# Side-chain chemistry along an exposed strand of a cyclo-ligase

An exposed β-strand offers backbone hydrogen bonds to almost any partner, so recognition also depends on covering nearby hydrophobic side chains while satisfying the polar groups among them. A site on phosphoribosylformylglycinamidine cyclo-ligase, from a marine sediment metagenome, posed this problem for a 70-residue minibinder.

Target sequence: MPDMYRKDDIDVAGFAVGIIEKSAIINSSLVNEGDIIAGIPSSGVHSNGFSLVRKIIKDKKLDLQKKYDWAGGKSLGDLLLTPTKLYFKIIDRMIKNKVEIHGISHITGGGFYENINRIIPGNMNASISKGSWKIPAIFKFLQDLGNIDRDEMFRVFNMGIGMVIITSPGGFDKARNIAGELGEDIYNIGTVTRGNGKVIIEES

Starting binder: REYYVYAEVELFDRRTKRFDVVSMFIDIKGDELTIIEPSNEELAEILKEDHGDVLEQIKEIGKAKIAEAN

Backbone model:
Amino acid sequence: MPDMYRKDDIDVAGFAVGIIEKSAIINSSLVNEGDIIAGIPSSGVHSNGFSLVRKIIKDKKLDLQKKYDWAGGKSLGDLLLTPTKLYFKIIDRMIKNKVEIHGISHITGGGFYENINRIIPGNMNASISKGSWKIPAIFKFLQDLGNIDRDEMFRVFNMGIGMVIITSPGGFDKARNIAGELGEDIYNIGTVTRGNGKVIIEES
Amino acid sequence: REYYVYAEVELFDRRTKRFDVVSMFIDIKGDELTIIEPSNEELAEILKEDHGDVLEQIKEIGKAKIAEAN
Repeated sequence: MPDMYRKDDIDVAGFAVGIIEKSAIINSSLVNEGDIIAGIPSSGVHSNGFSLVRKIIKDKKLDLQKKYDWAGGKSLGDLLLTPTKLYFKIIDRMIKNKVEIHGISHITGGGFYENINRIIPGNMNASISKGSWKIPAIFKFLQDLGNIDRDEMFRVFNMGIGMVIITSPGGFDKARNIAGELGEDIYNIGTVTRGNGKVIIEES
Repeated sequence: REYYVYAEVELFDRRTKRFDVVSMFIDIKGDELTIIEPSNEELAEILKEDHGDVLEQIKEIGKAKIAEAN
């Protein structure tokens, strides 16, 4: 596993701190059938899946400085080094405005399947609509080059959603208004349904 | 009510001249801090190994916010 960072070269530039109820983080009993699954966009690959990215680069002998039209004229190297998306402001604002957060998770290792599964009850499913957000083109590029199954893409990569929030329909309306005030995007990417603890990604 | 602290730490990589960020939920039990669900595991490890003073500041701020909320 090549390191993305050298620890001796990392400085802390700043930080922000808030609090959130524990019930929103792990296997939340607050989740109800009909709740909205909201997705906040990622800025790209972030930091997950890089062992697979490096394998593709090596196997295909990719030039990280080559620029691509689908990348808006950026190189693959520039895209891979894009900073992780900042979520604190929208989440802090949601909490201060008492938006119902029934579940919340970053989409990191394990992708949609593992990270969303952790925050839904065992008698419910998360029904995700794939067409409800724009998947960044870098993921299609990587998928094609690596000949990677769709389900594996959603397990290894964030696929354009960096954070998921489960909230009521009214809570989603509030979250959307807050995101708009902050100049941020937030999408209704799915709903909670009755089920058996599965994350289902629909092609819709 | 029981709370996690949530924190977002901005980092500067002197080698690449780029900023990055790690978000994390933090469980505080007495004086012990446990990072839960970091958005970047490698950066979270760097914070634990090399920037414990920052994590201590985050812990103290978080404890104060929890006390105020309760």

All structures and changes in binding were computed, not measured. Each design was compared with the parent sequence, the best one up to that point. Residues belong to the binder unless assigned to the target.

## E8D, E37Q and L47Y

Together, E8D, E37Q and L47Y weakened predicted binding. On the first strand, the shorter D8 lost packing against target L86 and F88. On the third, Q37 gave up hydrogen bonds to target S105 and H106 and a salt bridge to target R118. These losses probably outweighed the closer contact of Y47 with target V12.

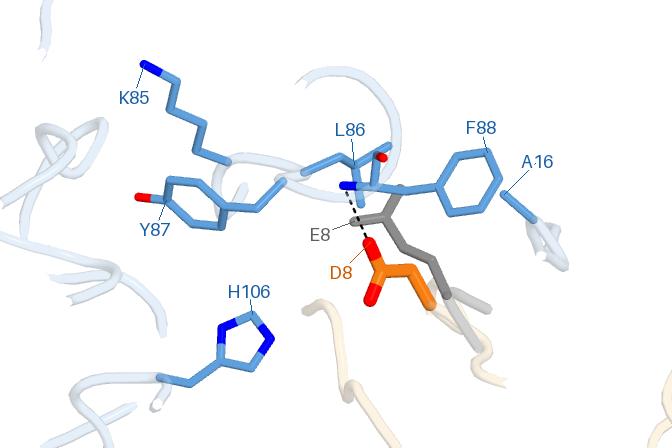
E8D near target L86, Y87 and F88, with the old side chain gray, the new one orange and target residues blue. Dashes in these pictures mark polar contacts in a single prediction; a bond that most other predictions lack is treated as absent in the text.

## Y4M and E10L

The design with Y4M and E10L was superior by the score and became the parent sequence. Both first-strand positions kept their backbone pairing. The flexible M4 reached target I26 as well as K22 and I25, while L10 lay against target A13 as the glutamate had. Wider hydrophobic contact or removal of a partly buried charge could explain the gain.

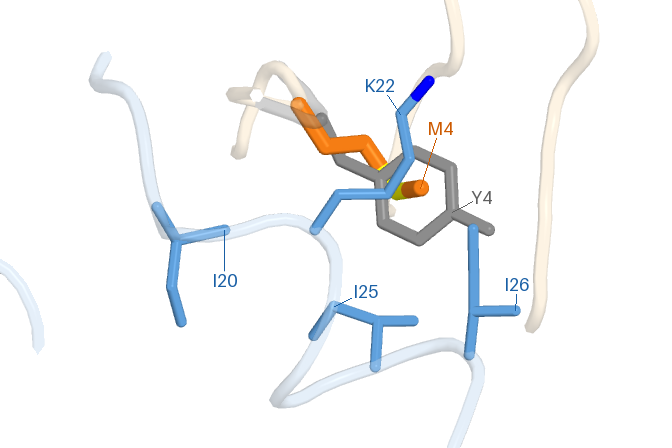
Y4M beside target I20, K22, I25 and I26.

## E8R, D13R and R18M

With E8R, D13R and R18M, the modelled interaction became much weaker. R8 still touched target L86 and F88 but lost the hydrogen bonds to the backbone of target Y87 and F88, which presumably required an acceptor. R13 stayed against target I10, whereas M18 lost the contact with target L81.

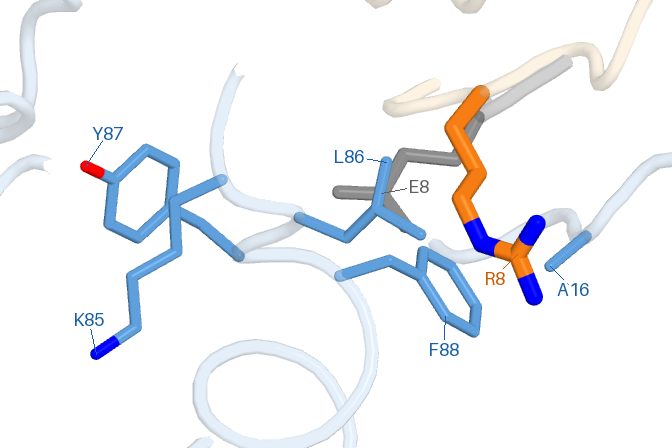
E8R near target L86, Y87 and F88.

## E2D and R14K

The loop edits E2D and R14K left predicted binding about the same and were not kept. Both preserved charge, and salt bridges to target K22 and D11, respectively, persisted. K14 lacked the arginine's bridge to target D9 and hydrogen bond to target D8, suggesting that these mattered little.

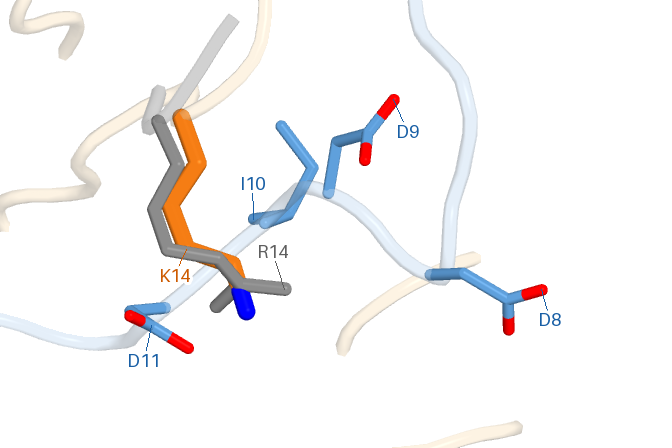
R14K alongside target D8, D9 and D11.

## F12Y, D13F and E42H

Combining F12Y, D13F and E42H made no appreciable difference by the score, so the parent sequence stood. Y12 kept the backbone bond to target D11, and F13 added contact with target Y5. In the first helix, H42 reached target P2 but lost hydrogen bonds to the backbone of target M4 and Y5. Gains and losses may have cancelled.

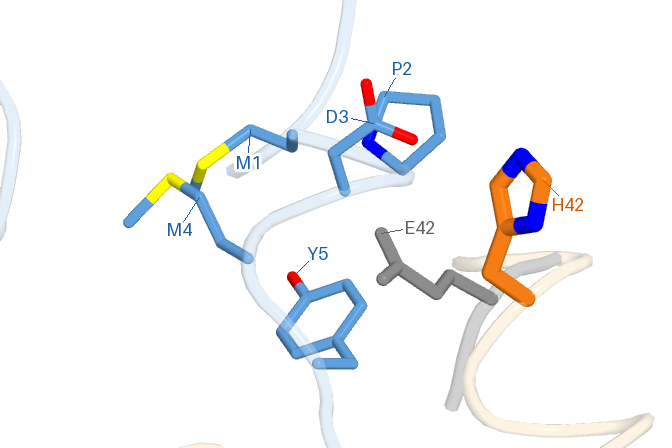
E42H beside target residues M1 to Y5.

## R18L, E42K and K65Y

Predicted binding was weaker after R18L, E42K and K65Y. L18 no longer met target L81, and K42 only grazed the target's N-terminal segment, where glutamate had formed hydrogen bonds. Y65, in the second helix, extended its contact from target V17 to G18 and I19, apparently without compensating.

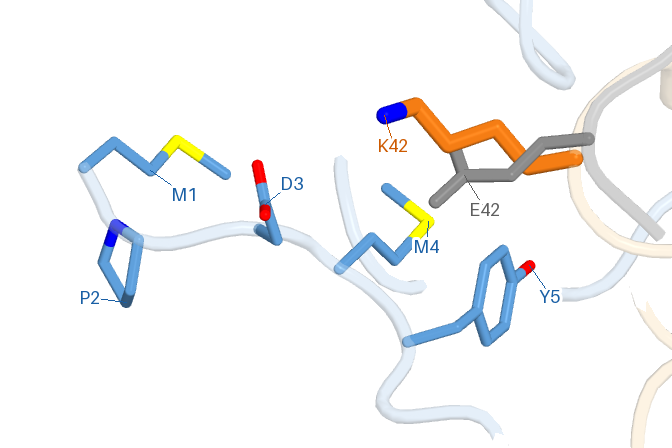
E42K near target D3, M4 and Y5.

## F25I and L47I

F25I with L47I gave a design far inferior by the score. From the second strand, F25 had spanned target I25, I104 and H106, but the smaller, branched isoleucine reached only target I25. Position 47 lost just a marginal contact with target V12, making the missing ring the likelier cause.

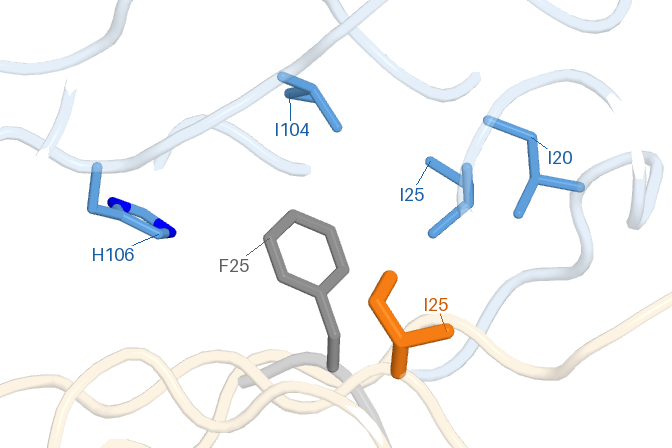
F25I among target I20, I25, I104 and H106.

## L11D, L47F and I61S

The modelled interaction weakened with L11D, L47F and I61S. D11 lost contact with target V12, and S61 with target F15. Small polar side chains probably covered this hydrophobic face poorly, even though F47 now rested on target V12.

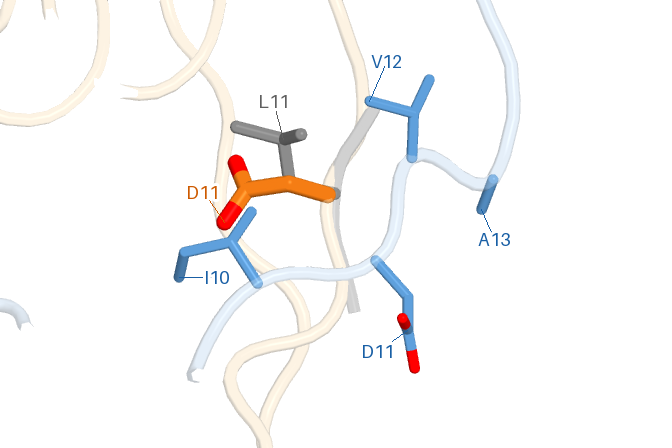
L11D beside target I10 and V12.

## L11F, P38A and H51F

L11F, P38A and H51F strengthened predicted binding and were carried forward. F11 retained contact with target I10 and V12. In the loop between the helices, F51 exchanged a hydrogen bond to the backbone of target I10 for packing across target I10, D11 and V12. Since A38, like the proline, only brushed target T108, better hydrophobic coverage by the rings was a plausible explanation, although no edit was isolated.

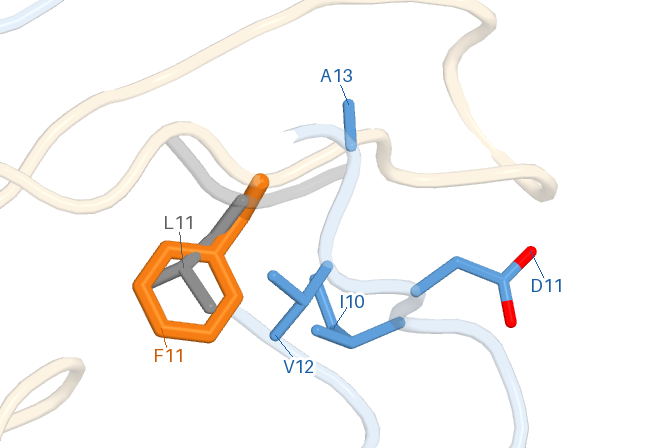
L11F beside target I10 and V12.

## F25M, E37Q and N40T

Against the new parent sequence, F25M, E37Q and N40T made predicted binding much weaker. M25 kept target I25 and I104 but lost target H106 and M163. Neutral Q37 forfeited the hydrogen bonds to target S105 and H106 and the bridge to target R118, while T40 hydrogen-bonded to target S47 instead of T84. Disruption around target H106 probably accounted for much of the decline.

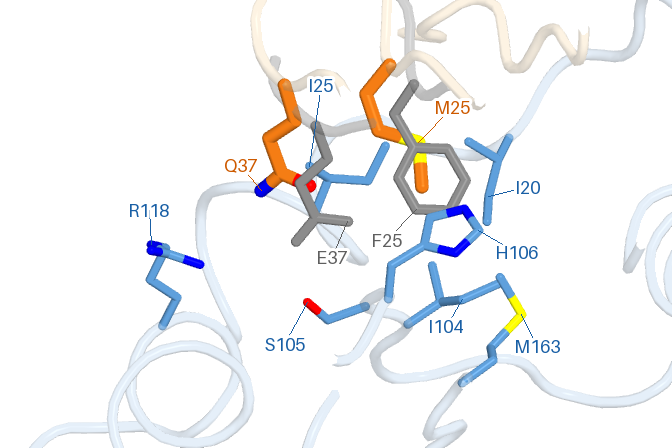
E37Q and F25M around target I104, S105, H106, R118 and M163.

## R15H

On its own, R15H left the modelled interaction essentially unchanged and was not adopted. This loop residue still lay against target R6 and D9. It lost a hydrogen bond to the backbone of target M4, perhaps offset by reduced repulsion from target R6.

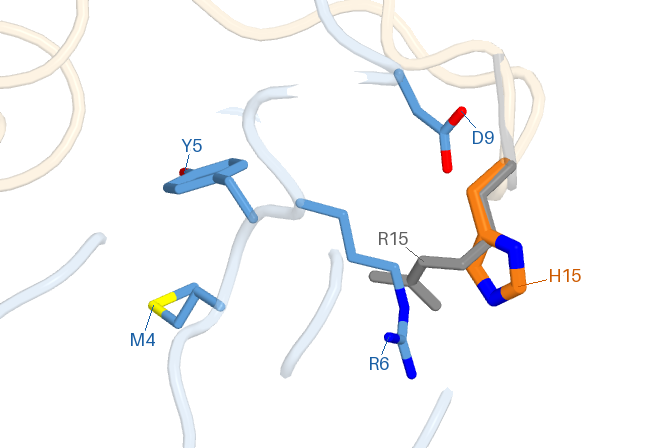
R15H near target M4, R6 and D9.

## V9I, F12M and L43W

A design bearing V9I, F12M and L43W was roughly level by the score and was set aside. I9 contacted target V12 and F15 as valine had, and M12 preserved the backbone pairing. W43 reached target P2 and I10 in addition to Y5, but the combination brought no net benefit.

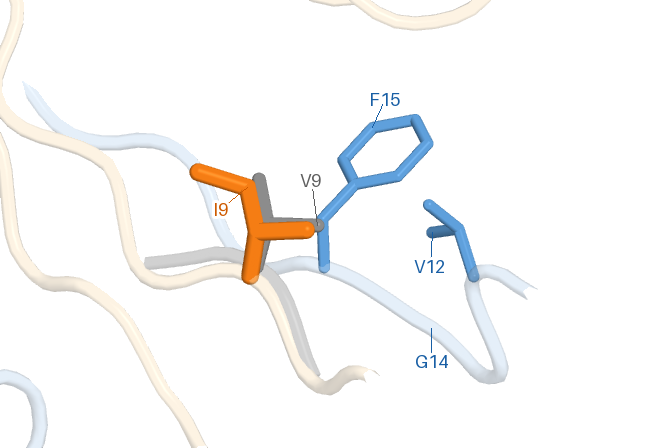
V9I beside target V12, G14 and F15.

## V22A

The single edit V22A strengthened the modelled interaction and entered the parent sequence. Neither residue at this second-strand position touched the target consistently, so direct contacts did not explain the result. A small shift in the binder's packing was possible, since F25 gained contact with target I20, I46 with target I10, and E41 with target N48.

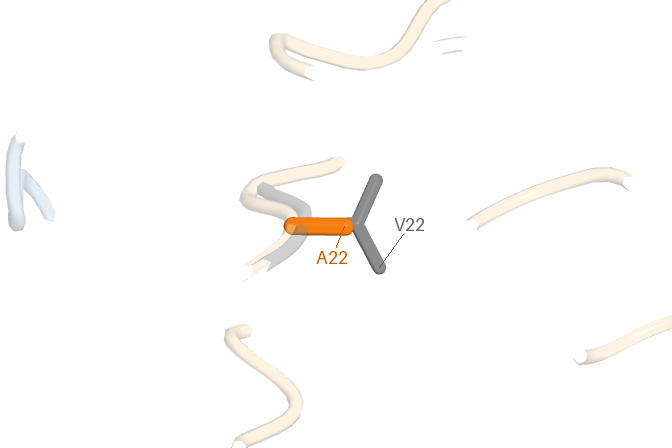
V22A, with no target residue near enough to be drawn.

## I46L

Predicted binding held steady with I46L, which was not retained. In the first helix, leucine kept contact with target K7 and I10 but not target Y5, suggesting that either isomer served adequately.

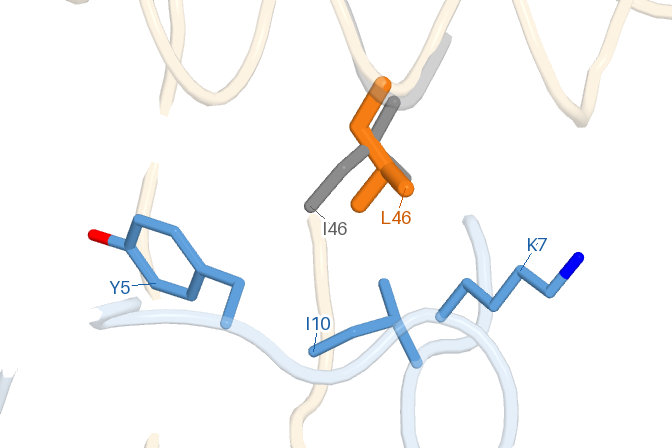
I46L near target Y5, K7 and I10.

## M4F, E37Q and L43M

The combination of M4F, E37Q and L43M was far inferior by the score. F4 added contact with target I26, and M43 moved from target Y5 to I10. Q37 kept hydrogen bonds to target H106 but again lost the bond to target S105 and the bridge to target R118. The recurrence implicated the missing charge, although E37Q was never tried alone.

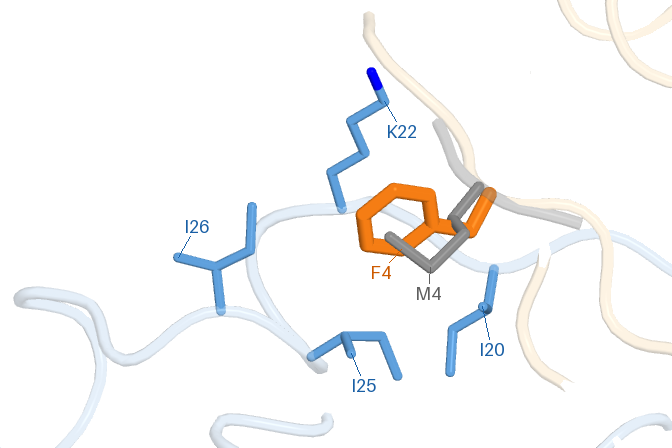
M4F beside target K22, I25 and I26.

## D20L

D20L alone weakened predicted binding. The second-strand aspartate had hydrogen-bonded to target Y5 and to both the side chain and backbone of target T84. Leucine, unable to accept such bonds, merely rested against target Y5, which suggested that polarity mattered here.

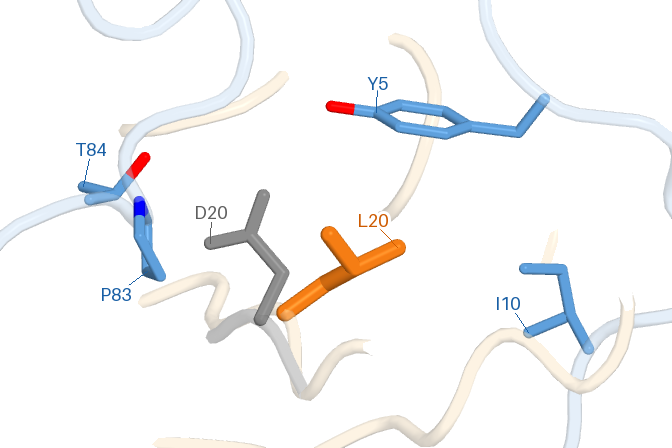
D20L among target Y5, P83 and T84.

## The resulting sequence and the preferences of the site

The best design came from the V22A step and carried Y4M, E10L, L11F, V22A, P38A and H51F. It was far superior to the start by the score, and its interface was predicted with confidence.

Final binder: REYMVYAEVLFFDRRTKRFDVASMFIDIKGDELTIIEASNEELAEILKEDFGDVLEQIKEIGKAKIAEAN

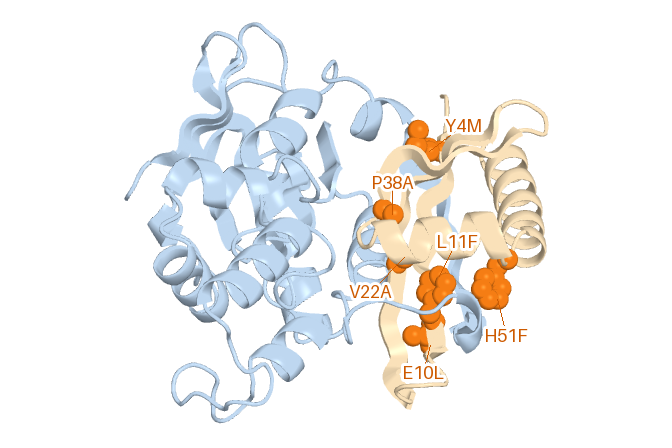
The final complex, with the target pale blue, the binder pale orange and side chains that differ from the start as orange spheres.

The predictions favored a first strand paired with the target's backbone and supported by hydrophobic side chains: methionine at 4, leucine at 10, phenylalanines at 11 and 51 over target I10 and V12, and isoleucine at 61 over target F15. They also favored an aromatic ring at 25, beside target I104 and H106, and alanine over valine at 22, away from the interface.

Carboxylates were preferred where they had specific partners: E8 at the backbone of target Y87 and F88, D20 at target Y5 and T84, and E37 at target S105, H106 and R118. The predictions argued against shortening or reversing E8, neutralizing D20 or E37, removing the ring at 25, or making 11 and 61 polar, whereas positions 2, 9, 12, 14, 15 and 46 tolerated the replacements tried. Only the conclusions for 15, 20, 22 and 46 rested on single edits, and the rest were inferred from combinations.